Designing a nanobody against a bacterial heme-binding protein

The target was a bacterial heme-binding protein, with this sequence: MKRVLNVGTALFLATTVLAGTQAGAQLADKKVLTLAAAKKMAAAAEAEATKNNWRVVIAIVDDGGHLLYLQRTDETQIGSIDIAIGKATTSVALKRPSKAVEDIIAGGRNAFLGVKGMTPLQGGLPIMVDNKLVGAIGVSGVTSQQDEQIAKVGLEALVK

The starting nanobody, numbered sequentially rather than by an antibody scheme, was: QVQLQESGGGLVQAGGSLRLSCAASAAIPRIAVMGWYRQAPGKERAAAAAAFLNGETVAADSVKGRFTISRDNAKNTVYLQMNSLKPEDTAVYYCAAKLSLRSRDAYWGQGTQVTVSS

Computed backbone of the complex, before any changes:
Amino acid sequence: MKRVLNVGTALFLATTVLAGTQAGAQLADKKVLTLAAAKKMAAAAEAEATKNNWRVVIAIVDDGGHLLYLQRTDETQIGSIDIAIGKATTSVALKRPSKAVEDIIAGGRNAFLGVKGMTPLQGGLPIMVDNKLVGAIGVSGVTSQQDEQIAKVGLEALVK
Amino acid sequence: QVQLQESGGGLVQAGGSLRLSCAASAAIPRIAVMGWYRQAPGKERAAAAAAFLNGETVAADSVKGRFTISRDNAKNTVYLQMNSLKPEDTAVYYCAAKLSLRSRDAYWGQGTQVTVSS
Repeated sequence: MKRVLNVGTALFLATTVLAGTQAGAQLADKKVLTLAAAKKMAAAAEAEATKNNWRVVIAIVDDGGHLLYLQRTDETQIGSIDIAIGKATTSVALKRPSKAVEDIIAGGRNAFLGVKGMTPLQGGLPIMVDNKLVGAIGVSGVTSQQDEQIAKVGLEALVK
Repeated sequence: QVQLQESGGGLVQAGGSLRLSCAASAAIPRIAVMGWYRQAPGKERAAAAAAFLNGETVAADSVKGRFTISRDNAKNTVYLQMNSLKPEDTAVYYCAAKLSLRSRDAYWGQGTQVTVSS
């Protein structure tokens, strides 16, 4: 006794998950600089300063220009505190090294010196991850070139 | 309020020297930045040099090597030593100061004329 079972074709429902780009997004994801990342950069910057027997202030700010980390090596001139912070916040505001502002003044652009909260001194560097700004590092206490050298070593501890 | 008193302008022959001074009127122990702007005839006012509280300085390329800025923090006074003067240095020189790097307020002197004759 054979009952012929007419089996209809089993339809496999393949659910494809499309990882499509969302056109016209109103909100974007971004990476946020953490205190842990700031401490890592500051430790590398401090090591470079110590290697050269340089006494500095190291400041790290987020992408809004708000302070995340500040340290002053003992006996560093207190006048360097606000300058280090200013180099970092200037670098965030422009998405460029703070030297770029110094060079604009050196090239004769008027009305920029000390205006609108800019610090026109070399020693600040933007922290860029995947071509997006996440913060900045600023250093003050030695020459502006040496300040930027320290800042670069700190930055490279996070971003290569 | 901070008032800035400039002095030291005048007439000088090309190749000569002048020293500008600018004193702040109040005993404010930490003026964040003091400096000099200049305005040549028919030109916009442009930065010449500035000195920061910790001794860092900035200067326009047109004056580097010829102008030296210094400041006496105890007197709240900034100096501009101008050497090897050229006719193109002829301008009104304005002292400027900010009490804080984050302040949007800048204080200005009335200006002092520097004239460099050929």

Every structure and binding outcome described here was predicted by computation, not measured.

The first variant carried E56K in the binder's CDR2. E56 formed a salt bridge with target K87, hydrogen-bonded to S140 and S144, and rested against L121, with the like-charged D147 nearby. The mutation was predicted to diminish binding greatly, and the starting sequence remained the working design. The complex could not be modelled reliably. Lysine probably turned attraction to K87 into repulsion, and it could not accept hydrogen bonds from the serines.

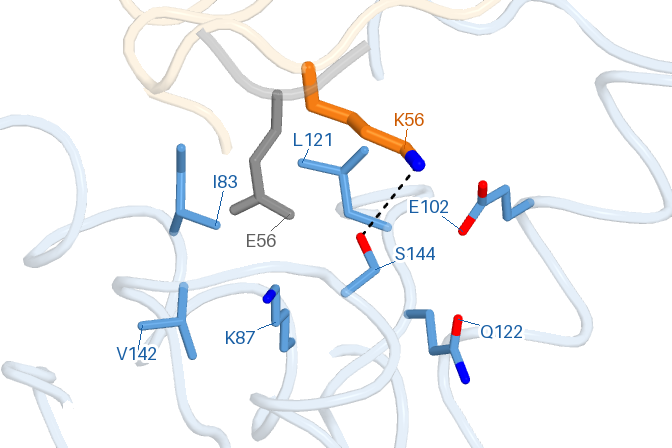
Binder mutation E56K near target K87, L121 and S144, with the old side chain in gray, the new one in orange and target residues in blue. Here and below, any dashes link polar atoms that lie close in one sampled model; the discussion ignores those that don't recur across predictions.

N54H altered a CDR2 asparagine that hydrogen-bonded to target S80 and S140 and nestled among Q77, G79 and I83. This variant came out far behind in the prediction, with no dependable binding geometry. The histidine ring was probably too bulky for a site that suited a compact amide.

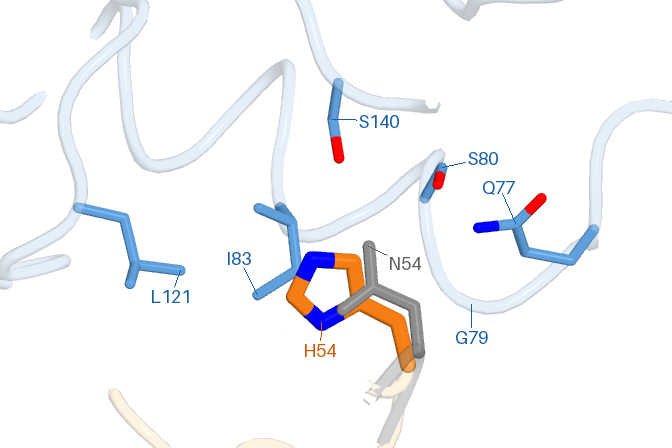
N54H near target Q77, S80, I83 and S140.

In CDR3, K98T shortened a lysine that only grazed target V115. Predicted binding was essentially unchanged, and K98 stayed. Threonine made no lasting contact with the target, which suggested that the lysine had contributed little.

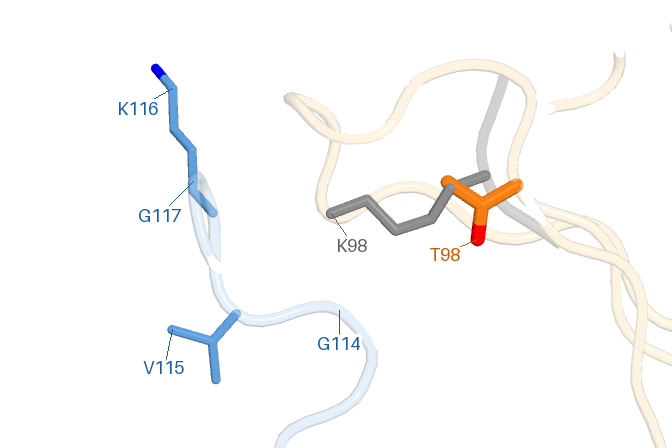
K98T near target V115 and K116.

V58I added one carbon to a CDR2 valine lying against target E102 and I105. The variant came out level in the prediction and was not adopted. Isoleucine touched the same residues, its extra reach apparently too small to find new surface.

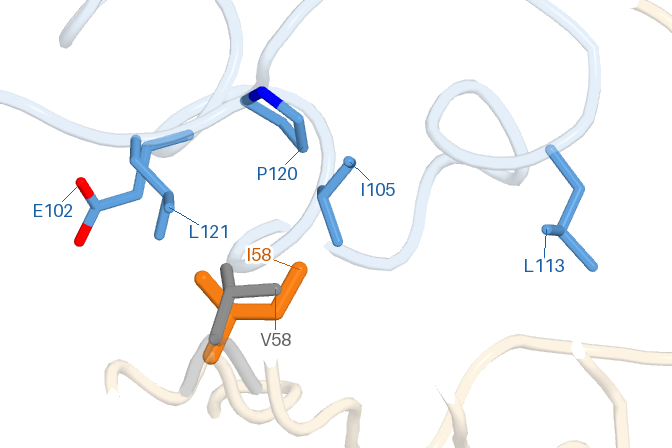
V58I near target E102 and I105.

N54E put a longer, acidic side chain in place of the asparagine bonded to target S80 and S140. A steep fall in binding was predicted, and the binder's placement became uncertain. An amide can both donate and accept hydrogen bonds, whereas a carboxylate only accepts them and is costly to bury. Either that difference or the added length may have been responsible.

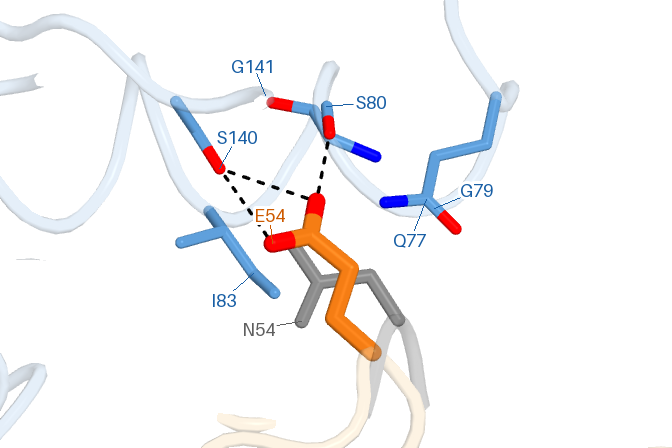
N54E near target G79, S80 and S140.

L53I moved the branch point of a CDR2 leucine that lay over target G79. It was predicted to boost binding, and this variant became the working design. Isoleucine kept the G79 contact, while the binder's F52 gained one with target I83. Branching closer to the backbone may have settled the loop more snugly against this helix.

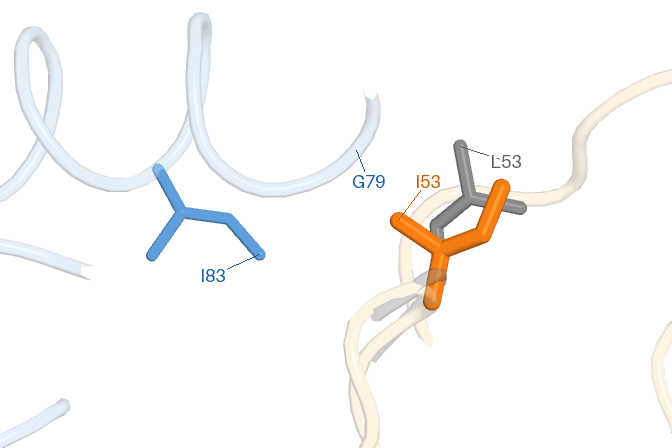
L53I near target G79 and I83.

In CDR1, R30L replaced an arginine that just brushed target I78. The variant came out behind the working design in the prediction. Leucine reached I78 no better. Elsewhere, binder V33 met target F112, binder A106 and W108 met L113, and binder R104 no longer sat near the like-charged K116. These changes looked favorable, so the contacts did not explain the loss.

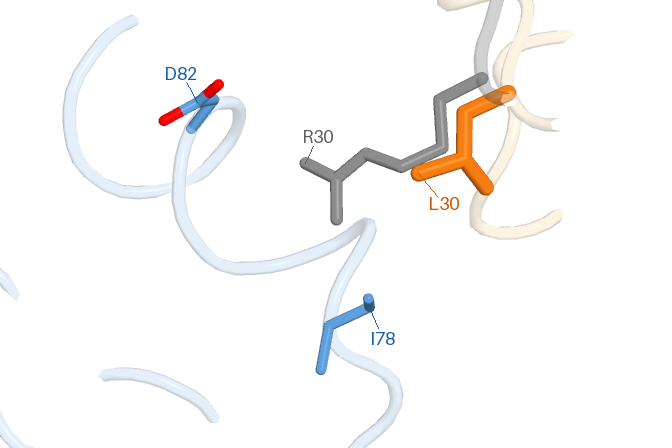
R30L near target I78 and D82.

E56T substituted a short, neutral residue for the glutamate that engaged target K87, S140 and S144. It was predicted to diminish binding sharply. Threonine retained only the L121 contact. Binder N54 also lost its hydrogen bond to target S80, and binder L101 parted from D82. Ending the repulsion from D147 apparently could not repay the loss of the polar network.

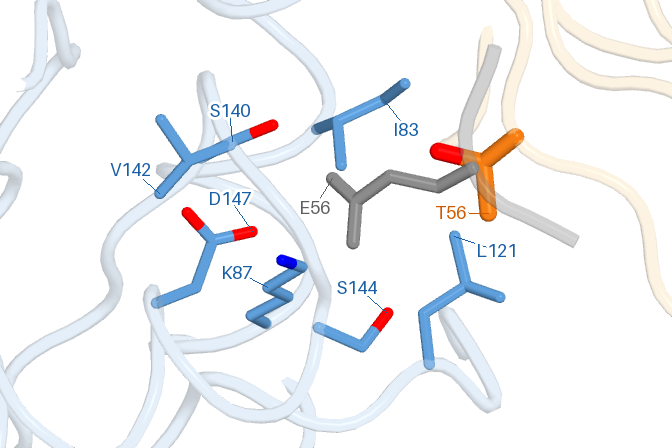
E56T near target K87, L121, S140 and S144.

F52H changed a CDR2 phenylalanine seated against target I83, P120 and L121. In the prediction it fell behind, so F52 was retained. Histidine touched the same residues, but its smaller, polar ring was probably a poorer partner for their hydrocarbon side chains.

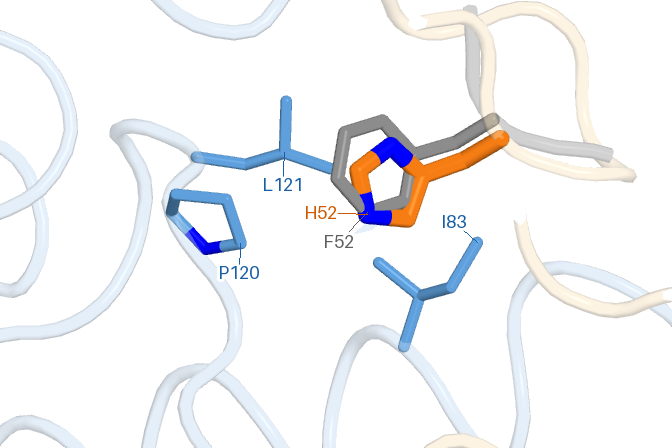
F52H near target I83, P120 and L121.

E56H placed histidine where glutamate had paired with target K87 and both serines. Predicted binding was greatly diminished. The ring lay against target L121, T143 and S144 and hydrogen-bonded to S144 and the V142 backbone, but the K87 and S140 interactions were gone. Binder L101 exchanged target D82 for T119, and binder N54 lost its bond to S80. The new contacts seemed no substitute for the charge pair and its surrounding bonds.

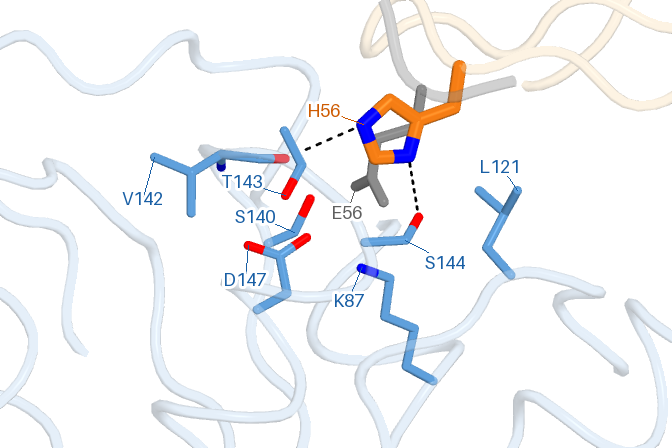
E56H near target K87, V142, T143 and S144.

R104S removed the positive charge of a CDR3 arginine that leaned on target K116, itself positive. The prediction showed no appreciable change, and R104 stayed. Serine still touched K116. The repulsion had probably been mild, as it often is between flexible side chains that water can reach.

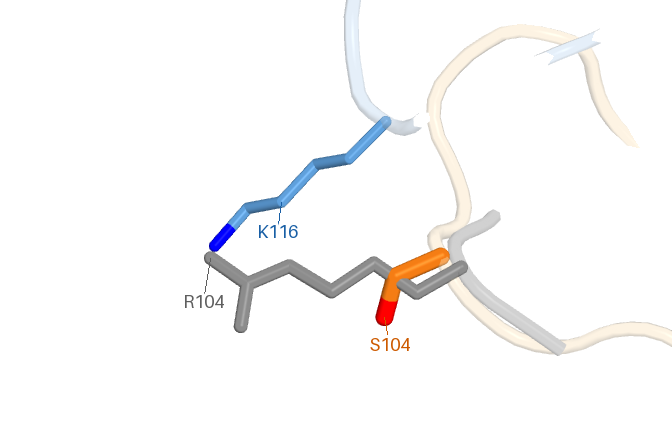
R104S beside target K116.

E56W introduced a large aromatic group in place of the glutamate held by target K87, S140 and S144. The variant came out far behind in the prediction, and no credible arrangement of the complex emerged. Tryptophan could not form the salt bridge and probably crowded the site as well.

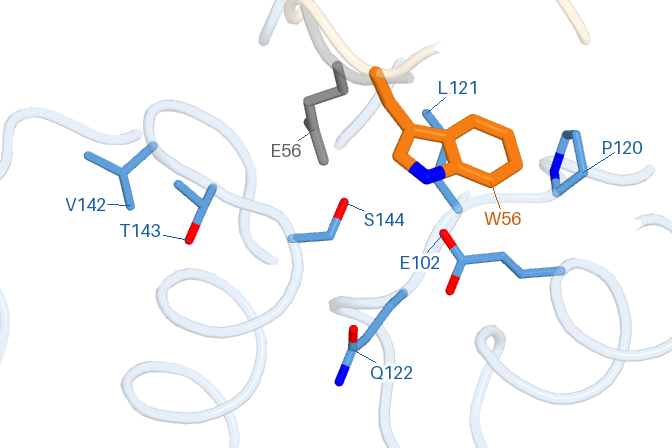
E56W near target L121, Q122, V142 and S144.

V58F brought an aromatic ring to the valine position facing target E102 and I105. This variant came out ahead in the prediction and became the working design, now carrying L53I and V58F. Phenylalanine kept both contacts and extended to target A106. Meanwhile, binder F52 lost touch with P120, and binder R104 was no longer close to the charge of K116. The ring probably covered helix surface that valine and isoleucine were too small to reach.

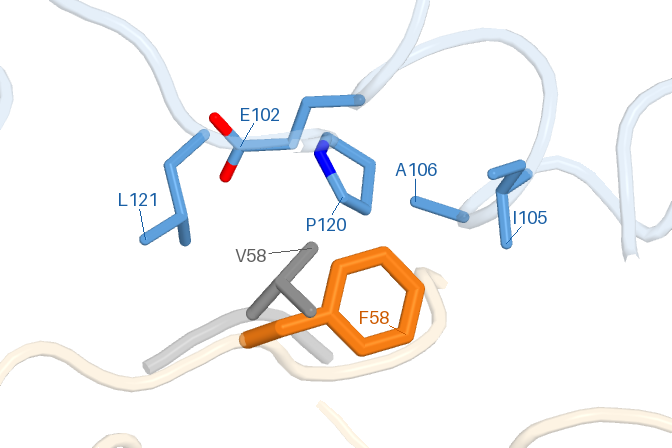
V58F near target E102, I105 and A106.

E56D kept the charge but removed one methylene from the residue linking target K87, S140 and S144. A large drop in binding was predicted. Aspartate preserved the salt bridge and the L121 contact and remained near D147, but it lost both serine hydrogen bonds. A new hydrogen bond from the binder's A47 backbone to target N110, and contact between binder N54 and G79, did not compensate. The site appeared to need glutamate's length as well as its charge.

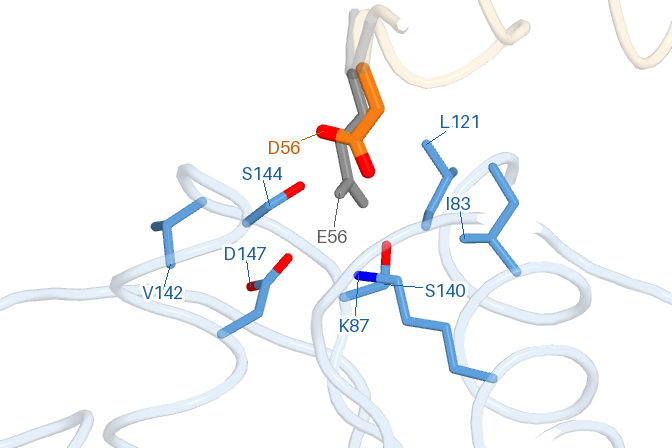
E56D near target K87, S140, S144 and D147.

N54K lengthened the asparagine that touched target I83, hydrogen-bonded to S80 and S140, and bonded to Q77 through its backbone. It was predicted to diminish binding severely, leaving no trustworthy model of the complex. Since histidine, glutamate and lysine differ in charge yet are all larger than asparagine, a tight space with precise hydrogen-bond geometry was the simplest explanation.

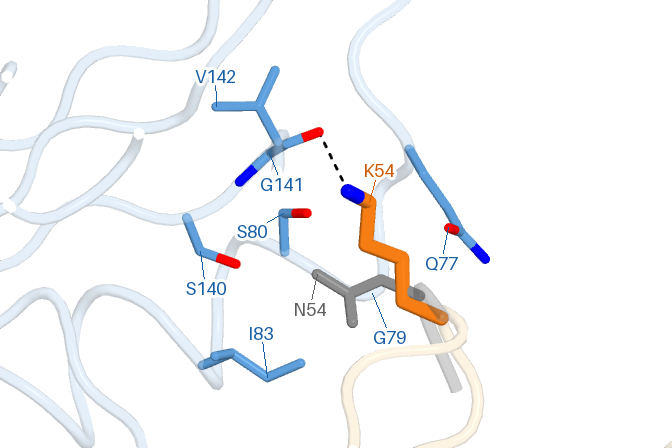
N54K near target Q77, S80, I83 and S140.

A32F enlarged a CDR1 alanine that had no persistent contact with the target. The mutation was predicted to boost binding and joined the working design. The ring settled against target D82 and I83, while binder L101 gave up its contact with I83. Farther away, binder Y37 gained a hydrogen bond to the L113 backbone, and binder A47 and F52 met target F112. Phenylalanine probably filled vacant space beside the helix and may have improved the seating of the whole binder.

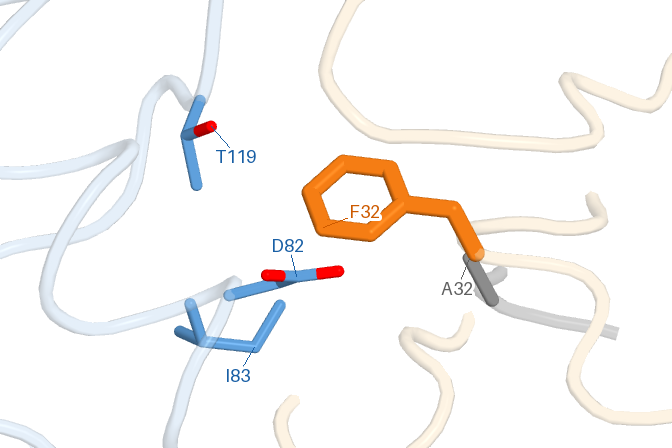
A32F near target D82 and I83.

The best design combined A32F, L53I and V58F, and it came out far ahead of the starting nanobody in the prediction, with a confidently modelled interface. Its sequence was: QVQLQESGGGLVQAGGSLRLSCAASAAIPRIFVMGWYRQAPGKERAAAAAAFINGETFAADSVKGRFTISRDNAKNTVYLQMNSLKPEDTAVYYCAAKLSLRSRDAYWGQGTQVTVSS

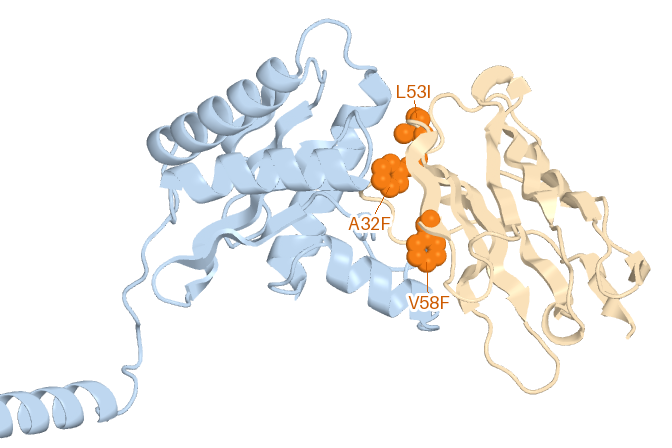
The final complex, with the target in pale blue, the binder in pale orange and the side chains that differ from the start as orange spheres.

The predictions favored a binder with an exact polar core in CDR2. Position 56 needed glutamate, which could reach target K87, S140 and S144 together, and position 54 needed the compact asparagine between S80 and S140. Around this core they favored hydrophobic side chains: F32, F52 and I53 gathered at target I83, and F58 covered E102, I105 and A106. The target loop containing N110, F112 and L113 provided further contact, including backbone hydrogen bonds with the binder's framework Y37, although that residue was never varied.

The changes to avoid were a larger residue at binder position 54, any tested replacement at 56 (even aspartate), a polar ring at 52 and leucine at 30. Shortening the basic side chains at 98 or 104 made little difference. Predicted binding improved when the polar core was left intact and nearby nonpolar side chains were reshaped or enlarged to fit the target's helices.